# Side-chain replacements in a minibinder for a beta-ketoacyl synthase-like domain

The starting design was an 83-residue minibinder that laid two helices against a bacterial beta-ketoacyl synthase-like N-terminal domain-containing protein. All structures and binding effects here were computed, and would need confirming by experiment.

Target sequence: MTTKRDTIVVVGVGARTPLGFDTASSAAAVRAGISAIQDHPYMIDRFGERMKVTRDIGLDDGLRGPDRAVELAVFPALDALRPFLELGHSAEVTLILSTGEPRPGQPDGFAAQVDMRLRKRLAQHVVLEGGGSTAGGHAGGLIAIYHACKSLREGRTKFCLAGGVDTYLEPETLEWLDENEQLHSEGNIYGLCPGEAAGFTLLTTLAVARAHRLHPLLEVVGSSIASEENRIKTETVVLGEGLGAAFRFLFQDAPIDKVDRIICDMNGERYRGNEYGFAVIRNPGRFKDAADFETPADCWGDVGAASGPLFVSLITEAEARGYQPGPLSLIWASSENGARAGVLLGGPRKVA

Starting design: GEELMEELYEQFEKLQQLFMKLGDYIDEESIEAAEEVLDEFRDIIKSNEDPEEQKKRMEELKKKLEELLEKLEKMLEEVKKEQ

Residues numbered above 200 belong to the target, and the rest to the binder. On the first binder helix, F12, L15, Q16 and F19 lay along the target helix bearing F278 and I281, while M20 reached toward the loop at A290. On the second, I31 met P284, L38 met F278 and I281, and F41, R42 and I45 covered the stretch from V237 to E241. Each step was made on, and compared with, the best design so far.

## The first helix and the target helix

Step 1 combined E13D and L15I. E13 had formed a salt bridge with R270, and L15 had rested against I281. The pair was predicted to impair binding severely. D13 only grazed N274, and I15 hardly reached I281. Shortening one side chain and moving the branch of the other probably drew both back from the target.

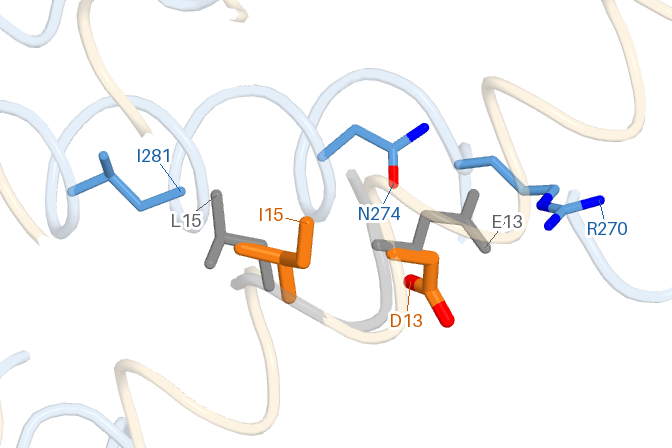
E13D and L15I near target R270, N274 and I281, with old side chains in gray, new ones in orange and target residues in blue. The close-ups each come from a single predicted structure, whose polar contacts are dashed; the discussion ignores those that don't recur across predictions.

Step 2 introduced Q16E, F19Y and R42M. Q16 had hydrogen-bonded to N274 and touched G277 and I281, F19 had contacted I281, and R42 had lain against L239 and paired with E241. The predicted effect was strongly negative. The binder could not be placed reliably, so no contacts were available to explain the loss.

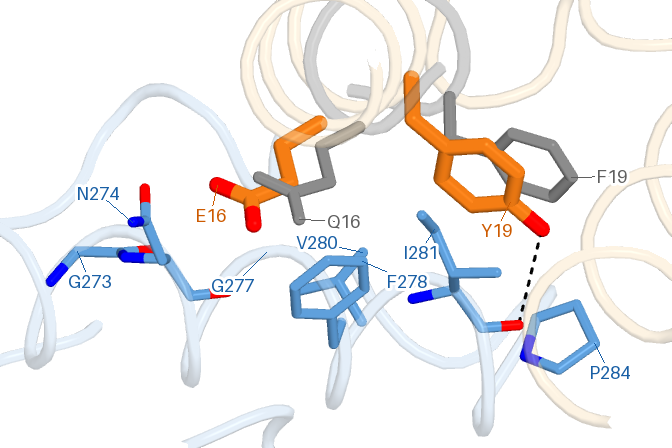
Q16E and F19Y with target N274, G277, F278 and I281.

Step 3 paired K14E, at a position without stable target contact, with Q16G, which removed the side chain facing N274, G277 and I281. This was predicted to improve binding, and both replacements were kept. E14 remained off the interface and G16 made only faint contact, but Y9 now met N274 and F278, and E13 met N274. Removing glutamine may have let the helices settle closer, although K14E could also have contributed.

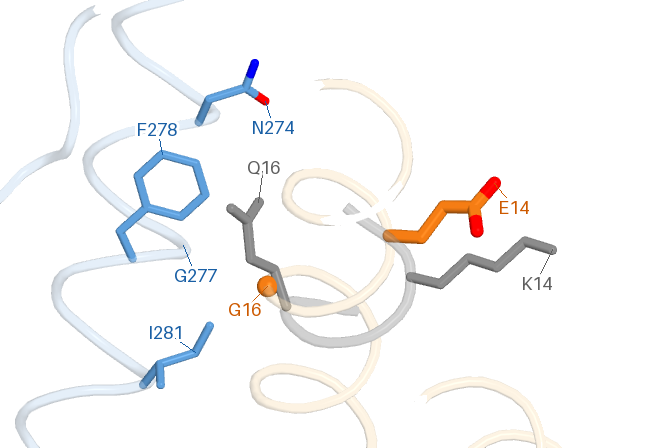
Q16G and K14E with target N274, G277, F278 and I281.

In step 4, E10G removed a marginal contact with R270, and E13R reversed the charge of a residue that paired with R270 and touched N274. Predicted binding was essentially unchanged, and neither was retained. G10 made no stable contact, while R13 still touched N274, suggesting that the salt bridge was dispensable.

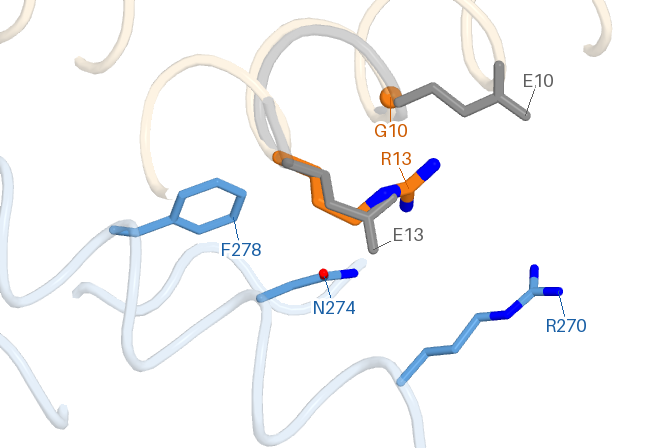
E13R and E10G near target R270, N274 and F278.

Step 5 tested F19Y and M20I. F19 had contacted I281, and M20 had lain among Y276, V280, A290 and A291. A large negative effect was predicted. Both new residues kept those partners, and I20 added G277, so the contacts did not account for it. The tyrosine hydroxyl may have suited the nonpolar surroundings poorly.

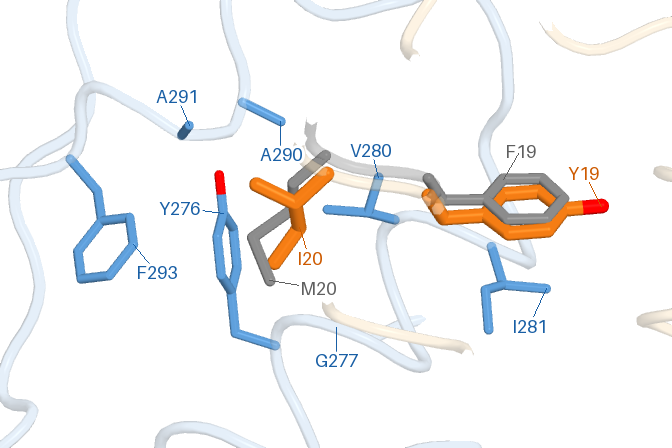
M20I and F19Y with target Y276, V280, I281, A290 and A291.

## Both helices around F278, I281 and P284

Step 6 made E13P and I31R, replacing the partner of R270 and N274 and the residue resting on P284. Together they were predicted to impair binding greatly. P13 scarcely reached N274, whereas R31 still met P284. Proline lacks the backbone hydrogen-bond donor that a helix needs, and arginine brought charge to a nonpolar contact, so either could have been responsible.

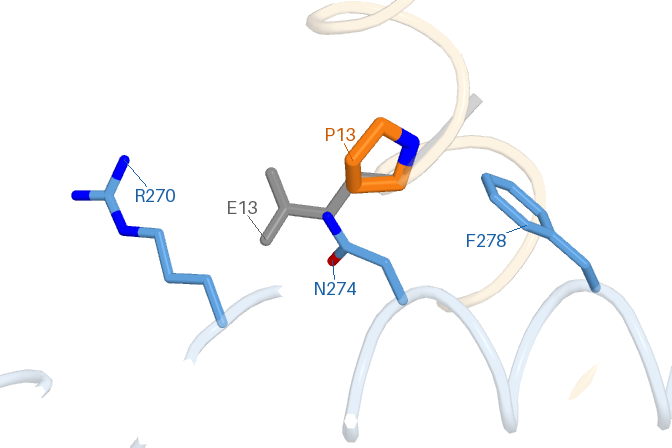
E13P near target R270, N274 and F278.

Step 7 brought in F12L, at a contact with F278, and I31F, at the contact with P284. The predicted effect was positive, and both were carried forward. L12 retained F278, while F31 spanned I281 and P284. Contacts also appeared between M20 and G277, A34 and I281, and E35 and R282. Less bulk at one site and more at the other plausibly seated the binder better.

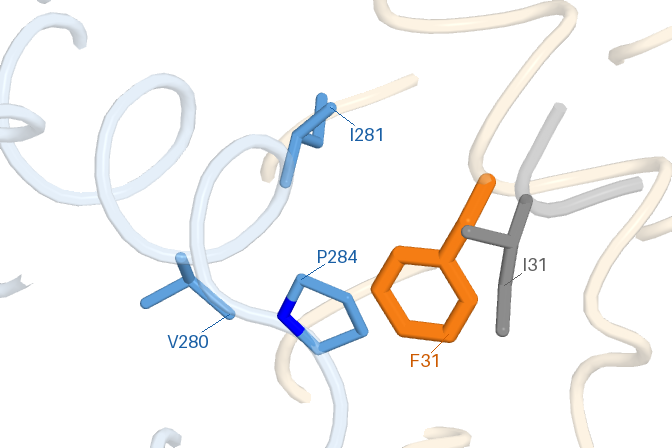
I31F with target V280, I281 and P284.

Step 8 replaced two glycines that lacked stable target contacts, through G1S and G23N. The predicted effect was neutral, and the best design so far stood. S1 stayed clear of the target, N23 merely brushed V280, F287 and A290, and M20 lost V280.

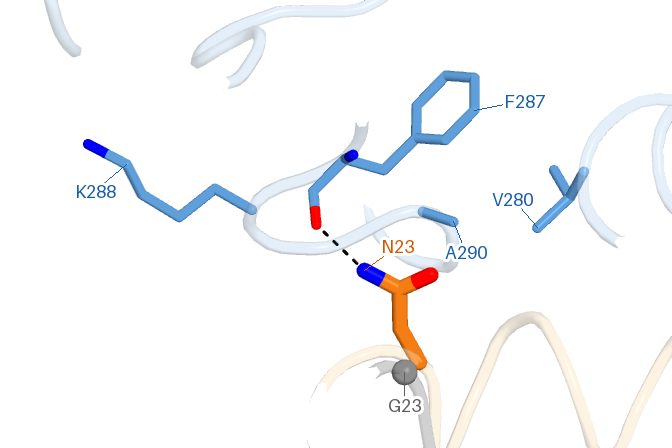
G23N near target V280, F287 and A290.

Step 9 combined L12W and L38D. Both leucines had touched F278, and L38 had also met I281 and R282. Binding was predicted to be heavily impaired. No dependable binding arrangement emerged. Tryptophan may have crowded the interface, and aspartate would probably have been costly to bury against F278 and I281.

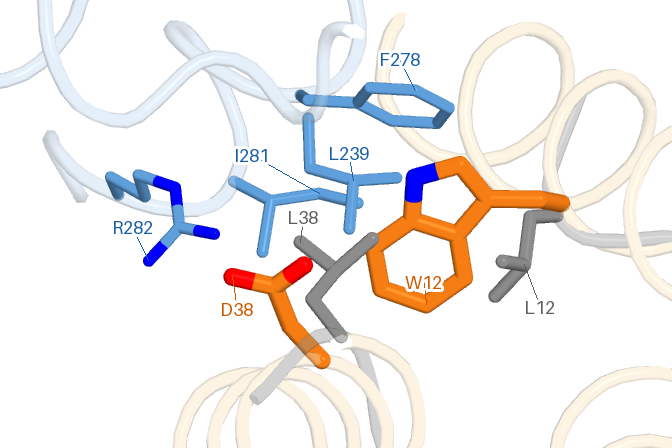
L38D and L12W, overlaid on the earlier design's pose, with target L239, F278, I281 and R282.

Step 10 introduced Y9M and L38A. Y9 had touched V237 and F278 and hydrogen-bonded to N274, while L38 had spanned F278, I281 and R282. The predicted effect was sharply negative. M9 kept only V237 and A38 only F278, and the M20–V280 and E35–R282 contacts disappeared. The smaller side chains probably left too much nonpolar surface uncovered.

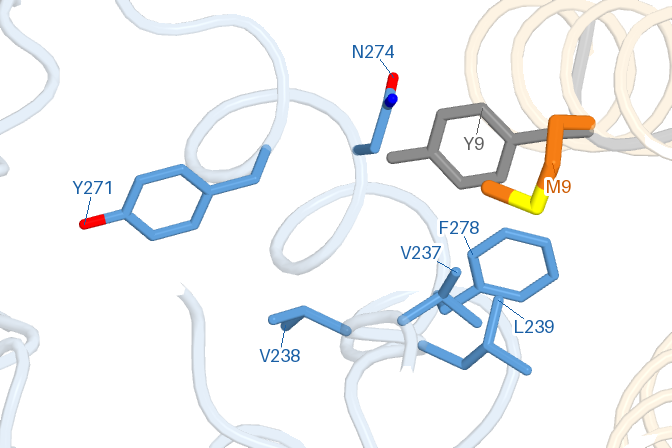
Y9M with target V237, L239, N274 and F278.

In step 11, F31M replaced the ring bridging I281 and P284, and L38F enlarged the residue facing F278, I281 and R282. These were predicted to impair binding markedly. F38 kept the same partners, but M31 and A34 both lost I281, and Y9 shifted from N274 to the V238 backbone. The bulkier F38 may have held the second helix away, or methionine may have covered the site less well.

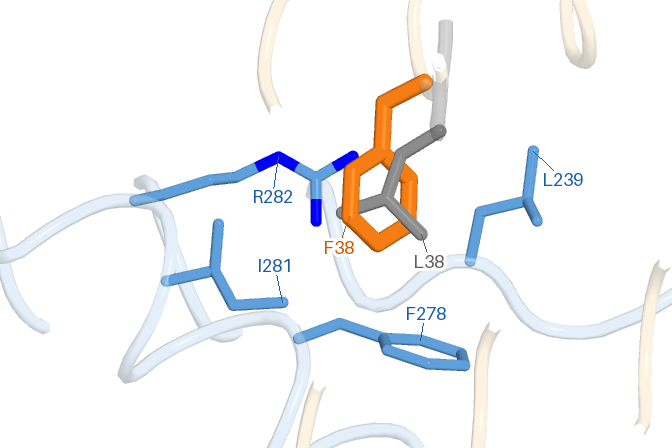
L38F with target L239, F278, I281 and R282.

Step 12 applied L15A and A34L to two residues that both touched I281. The prediction was for a large negative effect. A15 lost stable contact. L34 still met I281, but F31 no longer did, and E35 separated from R282. Moving bulk from one helix to the other apparently disturbed the fit around I281.

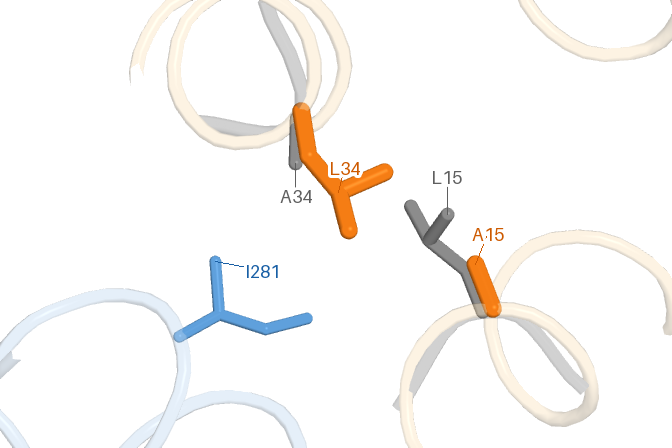
A34L and L15A around target I281.

Step 13 restored phenylalanine opposite F278 with L12F and altered an I281 contact with F19I. The combination was predicted to impair binding substantially. Both residues kept their partners, yet A34 lost I281 and E35 lost R282. These contacts had appeared in step 7, consistent with leucine at position 12 allowing the second helix to approach, though F19I was not separated from it.

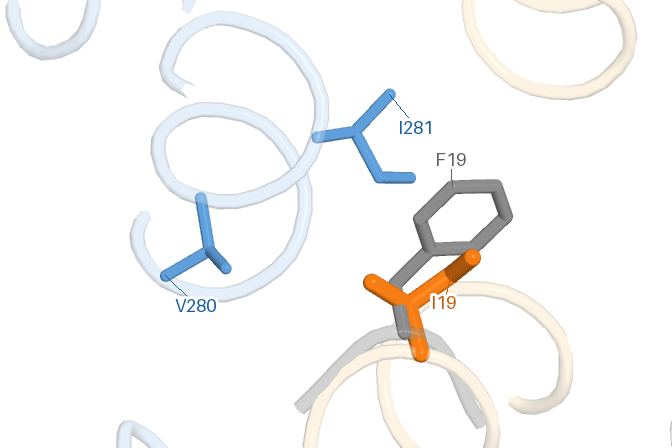
F19I near target V280 and I281.

## The flanking loops and the helix between them

Step 14 joined M20I with A33E. M20 had touched Y276, G277, V280, A290 and A291, while A33 had no stable target contact. Little change in binding was predicted, and neither was adopted. I20 kept all but V280, and E33 stayed off the interface. Y9 traded N274 for L239 and the V238 backbone, and I45 lost V237. This tolerance of isoleucine pointed to F19Y as the likelier liability in step 5, although the background differed.

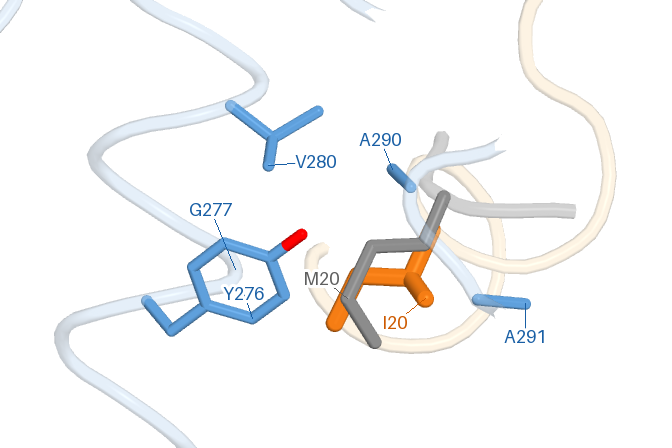
M20I with target Y276, G277, V280, A290 and A291.

Step 15 placed aromatic rings at the contacts with I281 and V237, through L15Y and I45F. The predicted effect was strongly negative. F45 reached T236 as well as V237, but Y15 only skimmed I281, and Y9 again left N274. As with isoleucine and alanine, tyrosine at position 15 apparently could not reproduce the fit of leucine.

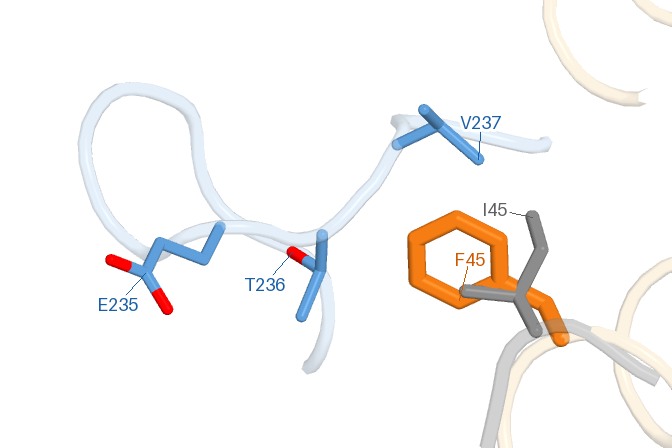
I45F near target E235, T236 and V237.

In step 16, E13Y replaced the partner of R270 and N274, and M20A trimmed the side chain extending from Y276 to the A290 loop. They were predicted to impair binding severely. Y13 touched G273 and N274, and E10 took over the pairing with R270. A20 kept only A290 and A291, while F31 and A34 lost I281. An underfilled site at position 20 was one plausible cause, and crowding by tyrosine another.

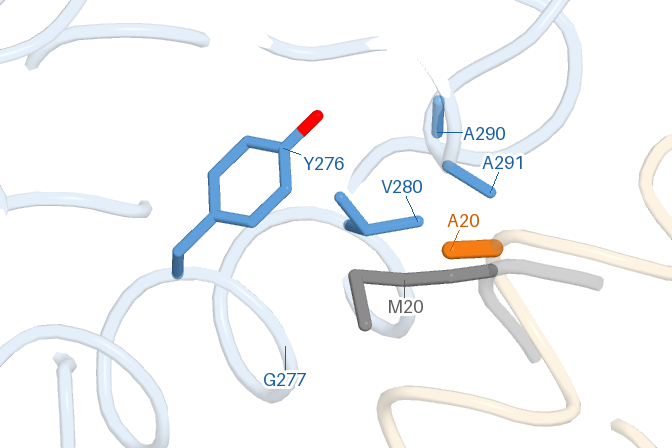
M20A with target Y276, G277, V280, A290 and A291.

Step 17 combined M20I, G23N and D24K. M20 had lain between the target helix and the A290 loop, G23 had made no stable contact, and D24 had paired with K258. The set was predicted to improve binding and was kept. I20 met Y276, G277 and F293 and formed a backbone-to-backbone hydrogen bond with A291. N23 touched D289 and hydrogen-bonded to the A290 backbone, and K24 formed a salt bridge with D289. Y9 and I45 changed contacts as in step 14. Because M20I and G23N had each appeared in a neutral step, the gain probably required D24K or the replacements acting together.

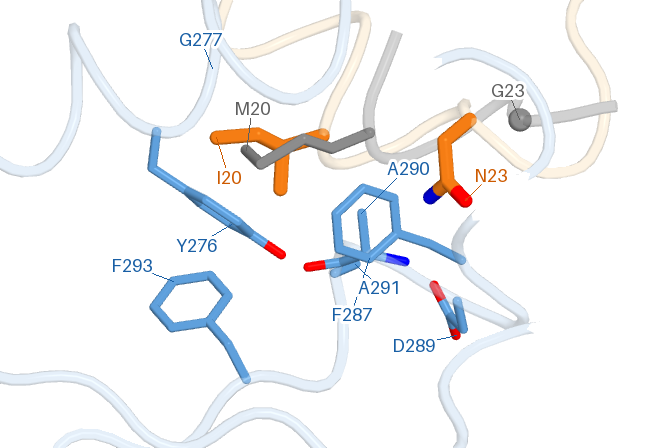
M20I and G23N with target Y276, D289, A290, A291 and F293.

## The complete interface

The best design overall carried F12L, K14E, Q16G, M20I, G23N, D24K and I31F. It was predicted to bind far better than the starting design, with a confidently modelled interface.

Final design: GEELMEELYEQLEELGQLFIKLNKYIDEESFEAAEEVLDEFRDIIKSNEDPEEQKKRMEELKKKLEELLEKLEKMLEEVKKEQ

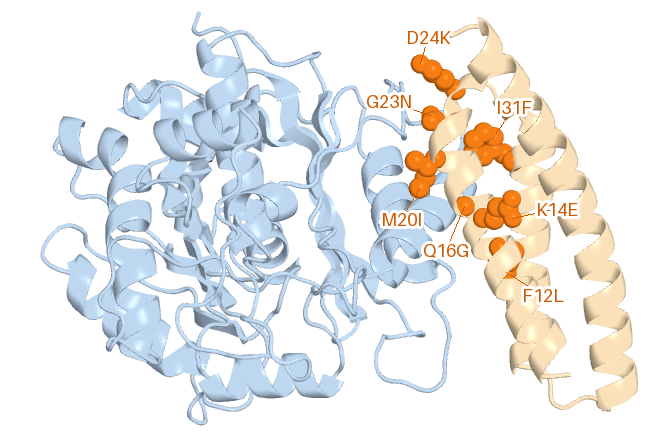
The final complex, with the target in pale blue, the binder in pale orange and side chains that differ from the start as orange spheres.

The predictions favored a closely fitted nonpolar core around target F278 and I281. Binder L12 and L38 covered F278, while L15, F19, F31, A34 and L38 surrounded I281, with F31 extending to P284. Glycine was favored at position 16, opposite G277, and aromatic Y9 linked F278 to V237 and L239.

At the edges, the favored design placed a medium-sized hydrophobic residue at position 20, a hydrogen-bonding side chain at 23 and a positive charge at 24 against the D289–F293 loop. Further salt bridges joined E13 to R270, E35 and D39 to R282, R42 to E241, and K46 to E229, although the first appeared expendable.

Because replacements were made in groups, individual liabilities remained inferences. The predictions disfavored designs that changed L15 or F19, shrank position 20 to alanine, put proline in the first helix, enlarged positions 12 or 34, or made position 38 smaller, bulkier or charged.